The target is Ribonuclease 3 from a Gammaproteobacteria bacterium.

Target sequence: MEQLQAQLGYVFTDVTGLKLALTHRSAAGLHNERLEFLGDAVLELVVTHRLYHQFPGVDEGRLSRFRAQLVRKESLASKARELGVGRHLILGPGERQSGGWERDSILADSLEAILGAIYLEAGVQTVTELITDWFEDQFNRLDARRVIKDSKTALQEFLQAEGMPLPTYALLQTTGLGHQQRFTVTCTCQLLATPAVAEGDSIKQAEQKAAETCLAQLHREKPNG

Starting minibinder: MSRAERIAALRREIAESSAELDREMAEVVANAGSPRAPELRRKARRQYRYIMALYERLEEELR

In silico complex, binder last:
């Protein structure tokens, strides 16, 4: 327990709360599910507030996508592994034999339960500081300019509003070798005489860029406003 | 009001608002899965925002 508390950056006054947060339902009748629910709500408070102030010009849709990226099961499980939670999980024998200490859902739930336990013992300022520290790198990697609205979806919605068929994407060419490959994609729609062309590091990225180019050209030829 | 009095007032307001947040969070937990849950979570988020603003002002006074 001392090694885990050092990794968390928080030392419990009563380690019973930490032990409960680590207890999966397979191991005991008293287990971490209520703490997990509280921790989920606590995590939402802190992450939403941080994103709101970090990105004051970003719309609600993008903020919601950032929040989901940070608090989804896979992200929380990755953080729990980084903090060394797995080897301290209290699992029943069957769950342990099936590798439960490595399962994303169990790791994520226990991390949220740990937050719930810290909140009950130390209050909102302490959990704010811990979550900020734990996710500092993740918060810093978010870039509003690099979070491209799904341009393929936006183009589809534009064309549907105009009563037109969906756009068509085609791979025009692939250049480069290995991990330095570049992909050139065309985006064709009925409203433009010439396909939009874009290049990217993956076919998916190139398609998004081609859709963005297509949408920008449509706005220039038929301004809305 | 003196600086010491402003700090004391901020700490008192933080304590009161944190106690209210604790009650609001308990209500969120008690109403999990209810149609009221989204509204209760929004209320807690507003209270949290207020508490964080109070801590910011306290930090300014302690600077």
């Amino acid at each position: 327990m001392e090694q885990l508390q050092a990794q968390l950056g928080y030392v419990f006054t009563d380690v019973t709360g930490l032990k409960l947060a680590l207890t999966h339902r397979s191991a005991a009748g008293l287990h971490n599910e209520r703490l997990e629910f509280l921790g989920d709500a606590v995590l939402e408070l802190v992450v939403t507030h941080r994103l709101y102030h970090q990105f004051p010009g970003v719309d609600e849709g993008r903020l919601s996508r950032f929040r989901a990226q940070l608090v989804r099961k896979e992200s929380l499980a990755s953080k729990a592994r980084e903090l060394g939670v797995g080897r301290h999980l209290i699992l029943g024998p069957g769950e342990r034999q099936s590798g439960g200490w490595e399962r994303d859902s169990i790791l994520a739930d226990s991390l949220e339960a740990i937050l719930g336990a810290i909140y009950l013992e130390a209050g909102v300022q302490t959990v704010t500081e811990l979550i900020t520290d734990w996710f500092e790198d993740q918060f810093n990697r978010l870039d509003a300019r690099r979070v491209i609205k799904d341009s393929k979806t936006a183009l589809q919605e534009f064309l549907q509003a105009e009563g037109m068929p969906l756009p068509t994407y085609a791979l025009l060419q692939t250049t480069g070798l290995g991990h330095q490959q570049r992909f050139t994609v065309t985006c064709t729609c009925q409203l433009l005489a010439t396909p939009a062309v874009a290049e990217g590091d993956s076919i998916k990225q190139a398609e998004q860029k081609a859709a963005e180019t297509c949408l920008a050209q449509l706005h220039r030829e038929k301004p809305n406003g | 009001m003196s600086r010491a009095e402003r700090i004391a007032a901020l700490r008192r307001e933080i304590a009161e608002s944190s106690a209210e947040l604790d009650r609001e969070m308990a209500e969120v937990v008690a109403n999990a899965g209810s149609p009221r849950a989204p509204e209760l979570r929004r209320k807690a988020r507003r209270q949290y925002r207020y508490i964080m603003a109070l801590y910011e002002r306290l930090e300014e006074e302690l600077r």

Every structure and binding outcome here is a computed prediction, and none has been checked by experiment.

The first trial made two replacements in the binder, Arg23Val in helix 1 and Arg45Gln in helix 2. Per the model, they probably raised affinity, and the variant became the working design. Position 23 made no steady target contact with either side chain. Gln45 gave up arginine's salt bridge to the target's Glu44, kept its packing against Leu45 and Thr48, and added a hydrogen bond to the Leu45 backbone. The binder's Leu21 also lost touch with Leu45. A neutral polar group may suit this partly greasy spot, but neither replacement could be credited alone.

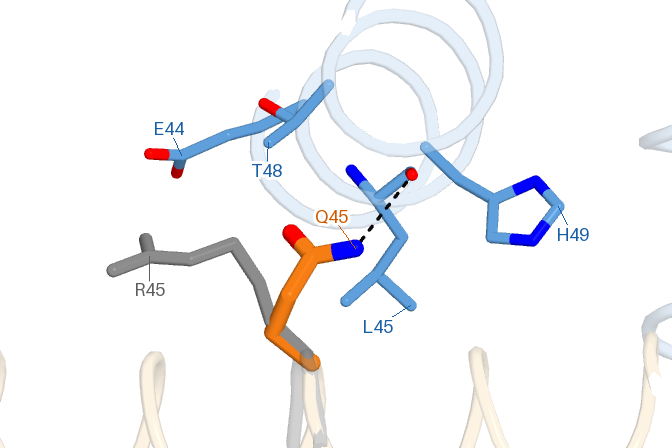
Arg45Gln beside the target's Glu44, Leu45, Thr48 and His49, with the old side chain gray, the new one orange and target residues blue. In every panel, a dashed line is a polar contact in that particular model; the text counts only contacts that most of the models share.

Met25Leu, in helix 1, came out with a large loss in predicted affinity. Methionine had nestled among the target's Leu38, Ala41, Val42, Leu45 and Tyr119, whereas leucine reached only Leu38, and the binder shifted position. This hydrophobic patch seemed to need a long, flexible side chain that a shorter, branched one could not imitate.

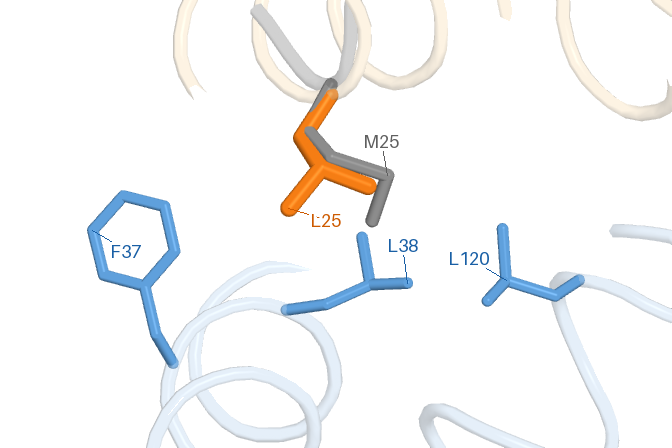
Met25Leu near the target's Phe37, Leu38 and Leu120, with the old binder overlaid on the new pose.

For Gln45Arg with Glu56Asp, both in helix 2, the computed change in binding was a steep decrease. Arginine regained the salt bridge to the target's Glu44 and lost the backbone hydrogen bond, while neither acid at position 56 held a steady contact. This fit a preference for glutamine at 45, though aspartate, a poorer helix former than glutamate, may have contributed.

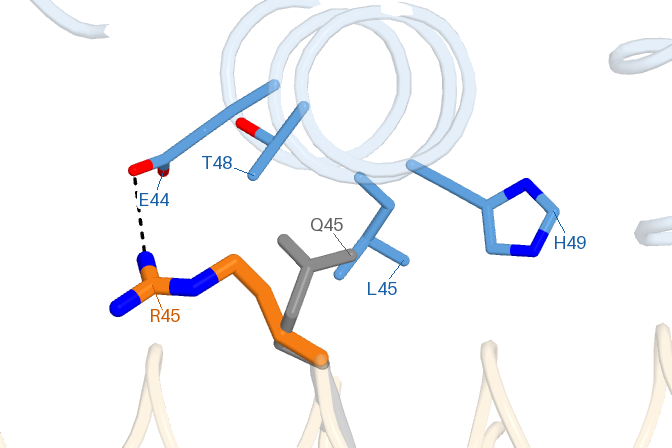
Gln45Arg with the target's Glu44, Leu45, Thr48 and His49.

According to the structural model, Val29Ile in helix 1 weakened binding. Valine had rested against both Phe37 and Leu38 of the target, and isoleucine kept only Leu38. Even one extra carbon apparently spoiled the fit.

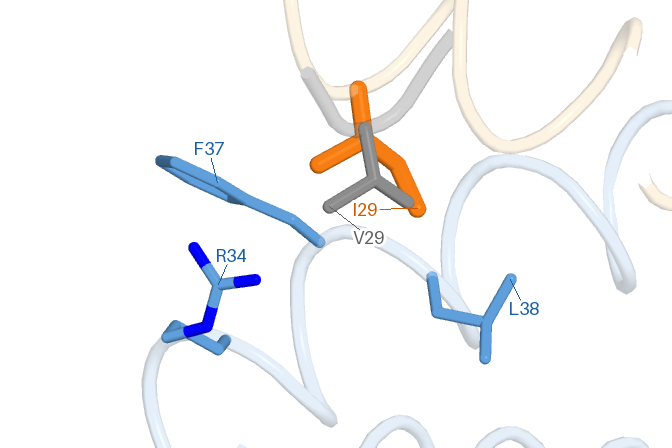
Val29Ile with the target's Arg34, Phe37 and Leu38.

The helix 2 pair Tyr48Phe and Tyr55Arg amounted to a downgrade in predicted binding. Phe48 preserved the ring's contacts with the target's Leu45, Val46, His49 and Val124 but lacked the hydroxyl that had hydrogen-bonded to Thr128. Arg55 still lay against the target's Gln125 and added a hydrogen bond to it. The missing hydroxyl was a plausible cause, although the two effects were not separated.

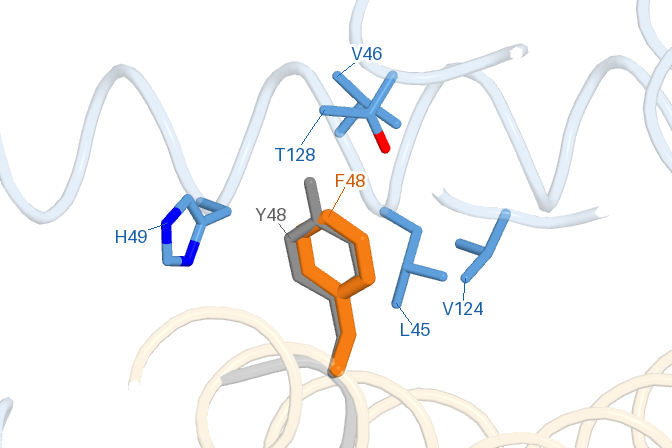
Tyr48Phe among the target's Leu45, Val46, His49, Val124 and Thr128, with the old binder overlaid on the new pose.

Back in helix 1, the model indicated that Val29Tyr probably lowered affinity a great deal. Tyrosine touched the target's Phe37 and both packed against and hydrogen-bonded to Arg34, but it let go of Leu38. The new polar contact evidently did not make up for valine's compact fit between two hydrophobic neighbors.

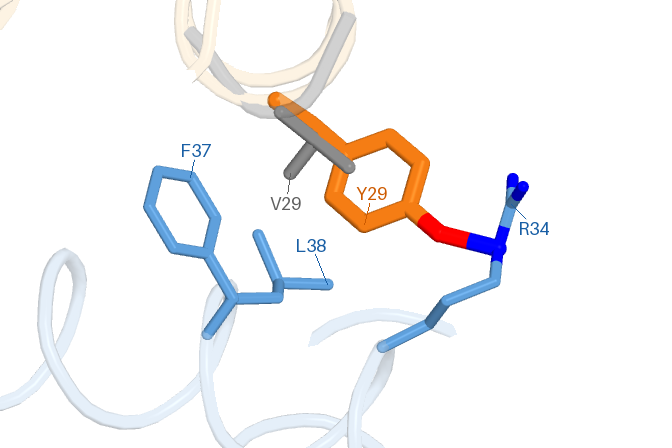
Val29Tyr with the target's Arg34, Phe37 and Leu38.

The variant carrying Ala44Asp and Tyr55Met, both in helix 2, showed a large loss in computed affinity. Ala44 had only grazed the target's Leu45, and Tyr55 had leaned on Gln125. The new binder could not be placed reliably, so its contacts offered no explanation. Putting a charge beside a hydrophobic leucine may have been costly, but the methionine could not be ruled out.

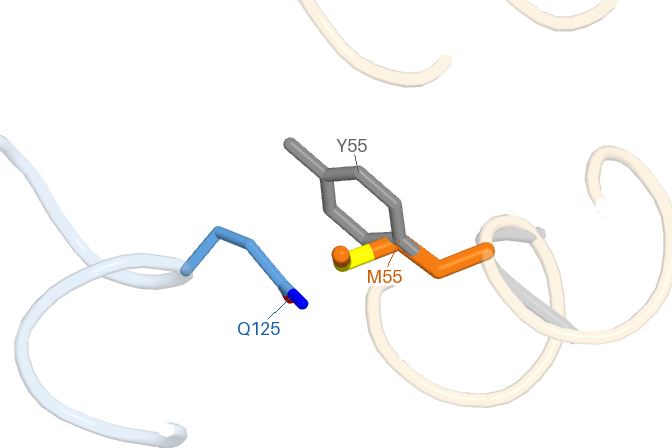
Tyr55Met near the target's Gln125, with the variant overlaid on the earlier design's pose.

With Val28Ile in helix 1 and Ala44Leu in helix 2, predicted binding fell sharply. Leu44 made fuller contact with the target's Leu45 than alanine had, while Ile28 lost valine's contact with Phe37. Elsewhere, the binder's Met25 came away from the target's Ala41 and Leu45, and its Arg41 also left Ala41. The added bulk may have propped the surfaces apart, though either replacement could have been responsible.

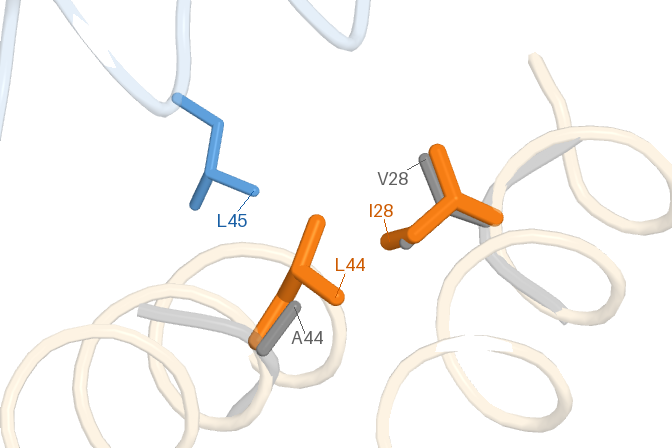
Val28Ile and Ala44Leu with the target's Leu45, the old binder overlaid on the new pose.

In the structural model, Arg49Asn in helix 2 strengthened binding, and it joined the working design. Both side chains sat against the target's His49, so the contacts did not explain the gain. A short, neutral amide may simply be easier to accommodate there than a long, positively charged chain.

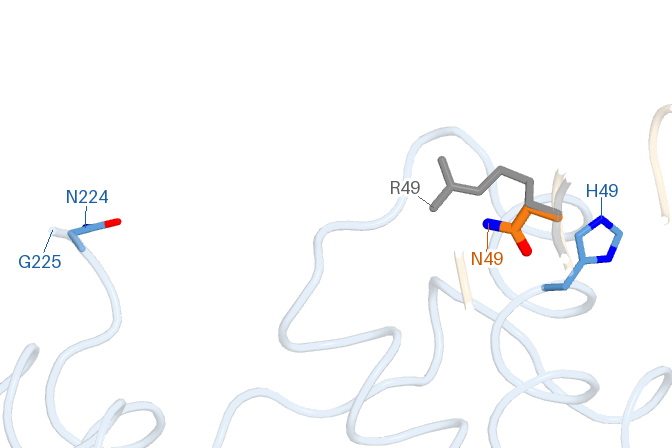
Arg49Asn with the target's His49, Asn224 and Gly225.

Tyr48Met, in helix 2, was a major downgrade in modelled binding. Tyrosine had bridged the target's Leu45, Val46, His49 and Val124 while hydrogen-bonding to Thr128, and with methionine no dependable binding position emerged. Hydrophobicity alone seemed insufficient without the flat ring and its hydroxyl.

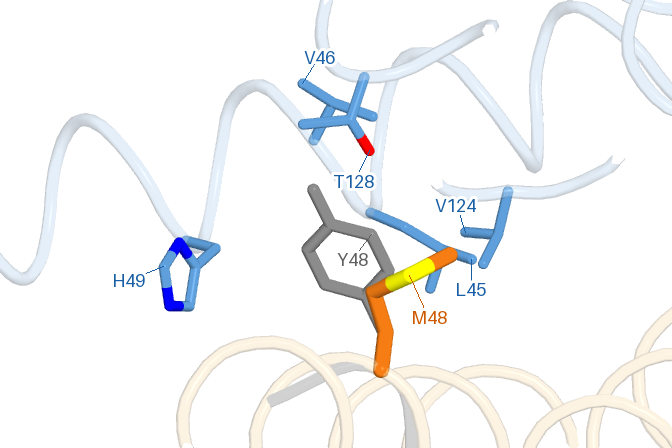
Tyr48Met near the target's Leu45, Val46, His49, Val124 and Thr128, with the variant overlaid on the earlier design's pose.

Per the model, Asp22Ala in helix 1 with Gln45Met in helix 2 probably cut affinity severely. Ala22 merely brushed the target's Tyr119, to which aspartate had hydrogen-bonded. Met45 kept the packing on the target's Leu45 and Thr48 and reached His49, but it lost the backbone hydrogen bond, and the binder's Asn49 no longer touched His49. Extra hydrophobic contact apparently could not replace the polar links, though their separate values remained unknown.

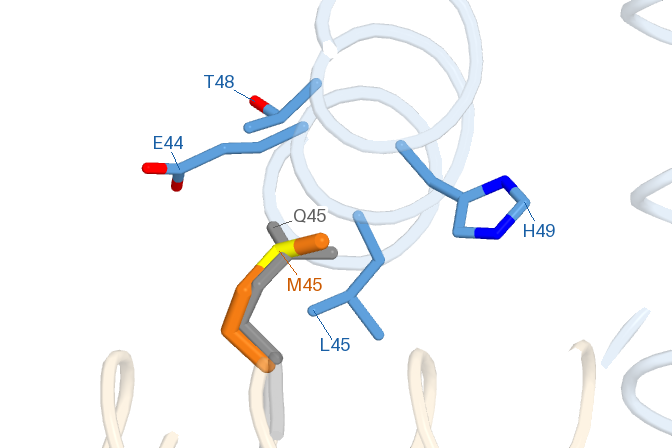
Gln45Met with the target's Glu44, Leu45, Thr48 and His49.

The Tyr48Ser variant, in helix 2, registered a large loss in predicted affinity. The model could not settle on how it would sit against the target. Serine has a hydroxyl but is presumably too short to reach the target's Thr128 or cover the surface around Leu45, Val46 and Val124. Along with the phenylalanine and methionine variants, this suggested that ring and hydroxyl work together.

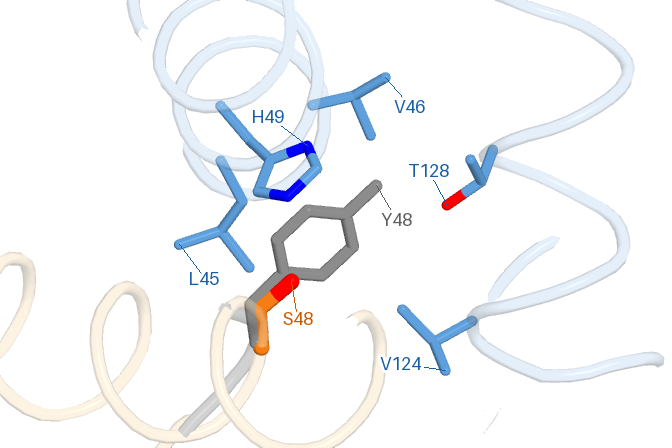
Tyr48Ser near the target's Leu45, Val46, His49, Val124 and Thr128, with the variant overlaid on the earlier design's pose.

For Ala37Glu in helix 2, the computed change in binding was an increase, and the replacement was carried into the working design. Alanine had made no steady contact, but glutamate lay against the target's Phe37, and the binder's Val28, an on-and-off partner of that ring, touched it too. With no salt bridge formed, the benefit may have come from glutamate's carbon chain helping to cover the ring.

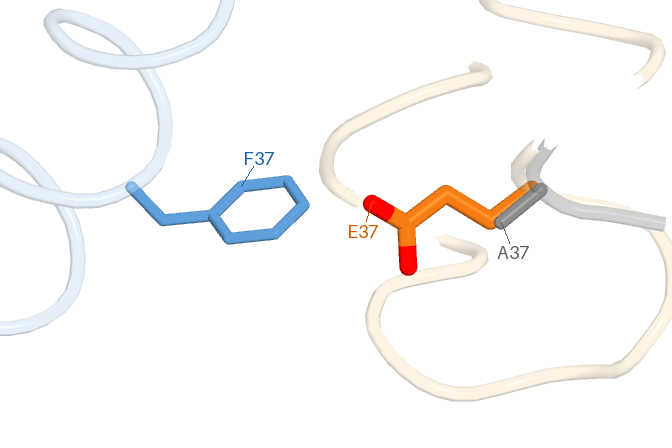
Ala37Glu beside the target's Phe37.

According to the structural model, Val29Phe in helix 1 with Tyr55Leu in helix 2 greatly weakened binding. Like tyrosine before it, Phe29 met the target's Arg34 and Phe37 but abandoned Leu38, and this time the binder's Met25 lost Leu38 as well. Leu55 kept the contact with the target's Gln125, which made the bulky ring at 29 the likelier cause.

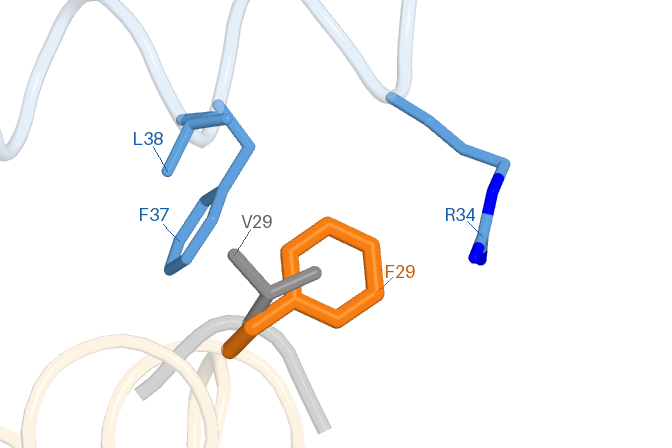
Val29Phe with the target's Arg34, Phe37 and Leu38.

Tyr55Leu on its own was an essentially neutral replacement for predicted binding, and the working design kept its tyrosine. Both side chains rested on the target's Gln125, so this helix 2 position did not appear to need a ring. The result also pointed to Val29Phe as the source of the previous trial's loss.

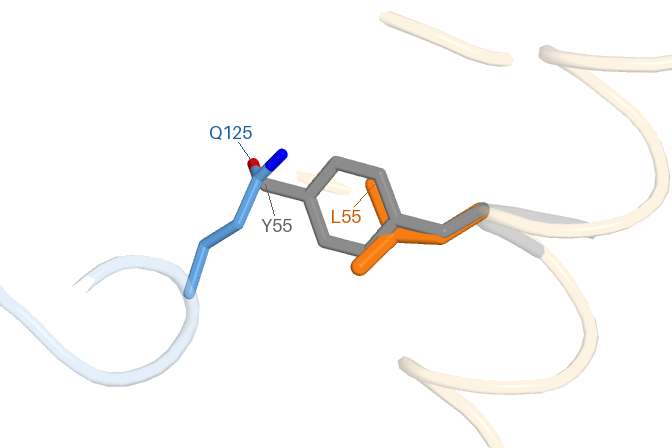
Tyr55Leu beside the target's Gln125, with the old binder overlaid on the new pose.

The best design overall carried Arg23Val, Ala37Glu, Arg45Gln and Arg49Asn. It was predicted to bind far better than the starting minibinder, with a confidently modelled interface.

Final sequence: MSRAERIAALRREIAESSAELDVEMAEVVANAGSPREPELRRKAQRQYNYIMALYERLEEELR

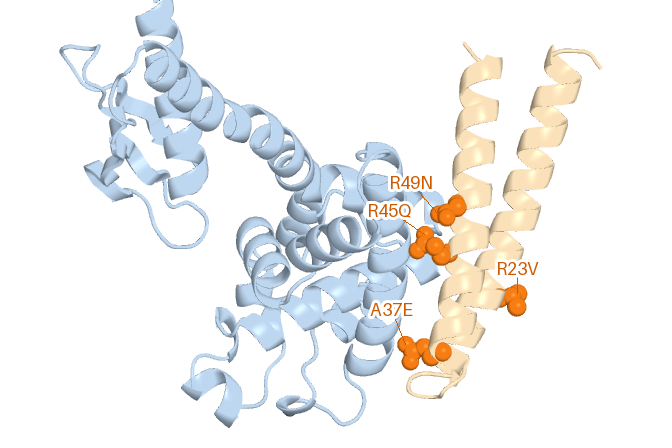
The final complex, with the target pale blue, the binder pale orange and the side chains that differ from the start shown as orange spheres.

For this target, the predictions favor a binder with a close hydrophobic fit built on three residues. Met25 supplies a long, flexible chain for the target's patch around Leu38, Val42 and Leu45. Tyr48 lays a ring over Leu45, Val46, His49 and Val124 and offers a hydroxyl to Thr128. Val29 is small enough to touch both Phe37 and Leu38, which none of its larger replacements managed.

Around that core, the predictions favor Glu37 against the target's Phe37, and the neutral amides Gln45 and Asn49 in place of arginines, though the evidence at 45 came only from paired replacements. The final design also retained the hydrogen bond from its Asp22 to the target's Tyr119 and the salt bridges from its Arg41 to Asp40 and Glu44. Binder position 55 accepted either tyrosine or leucine. The moves to avoid are branching at 25, added bulk at 29, losing tyrosine at 48 and, less certainly, enlarging Val28 or Ala44. A new hydrogen bond or contact did not pay off in the model when it displaced the packing already there.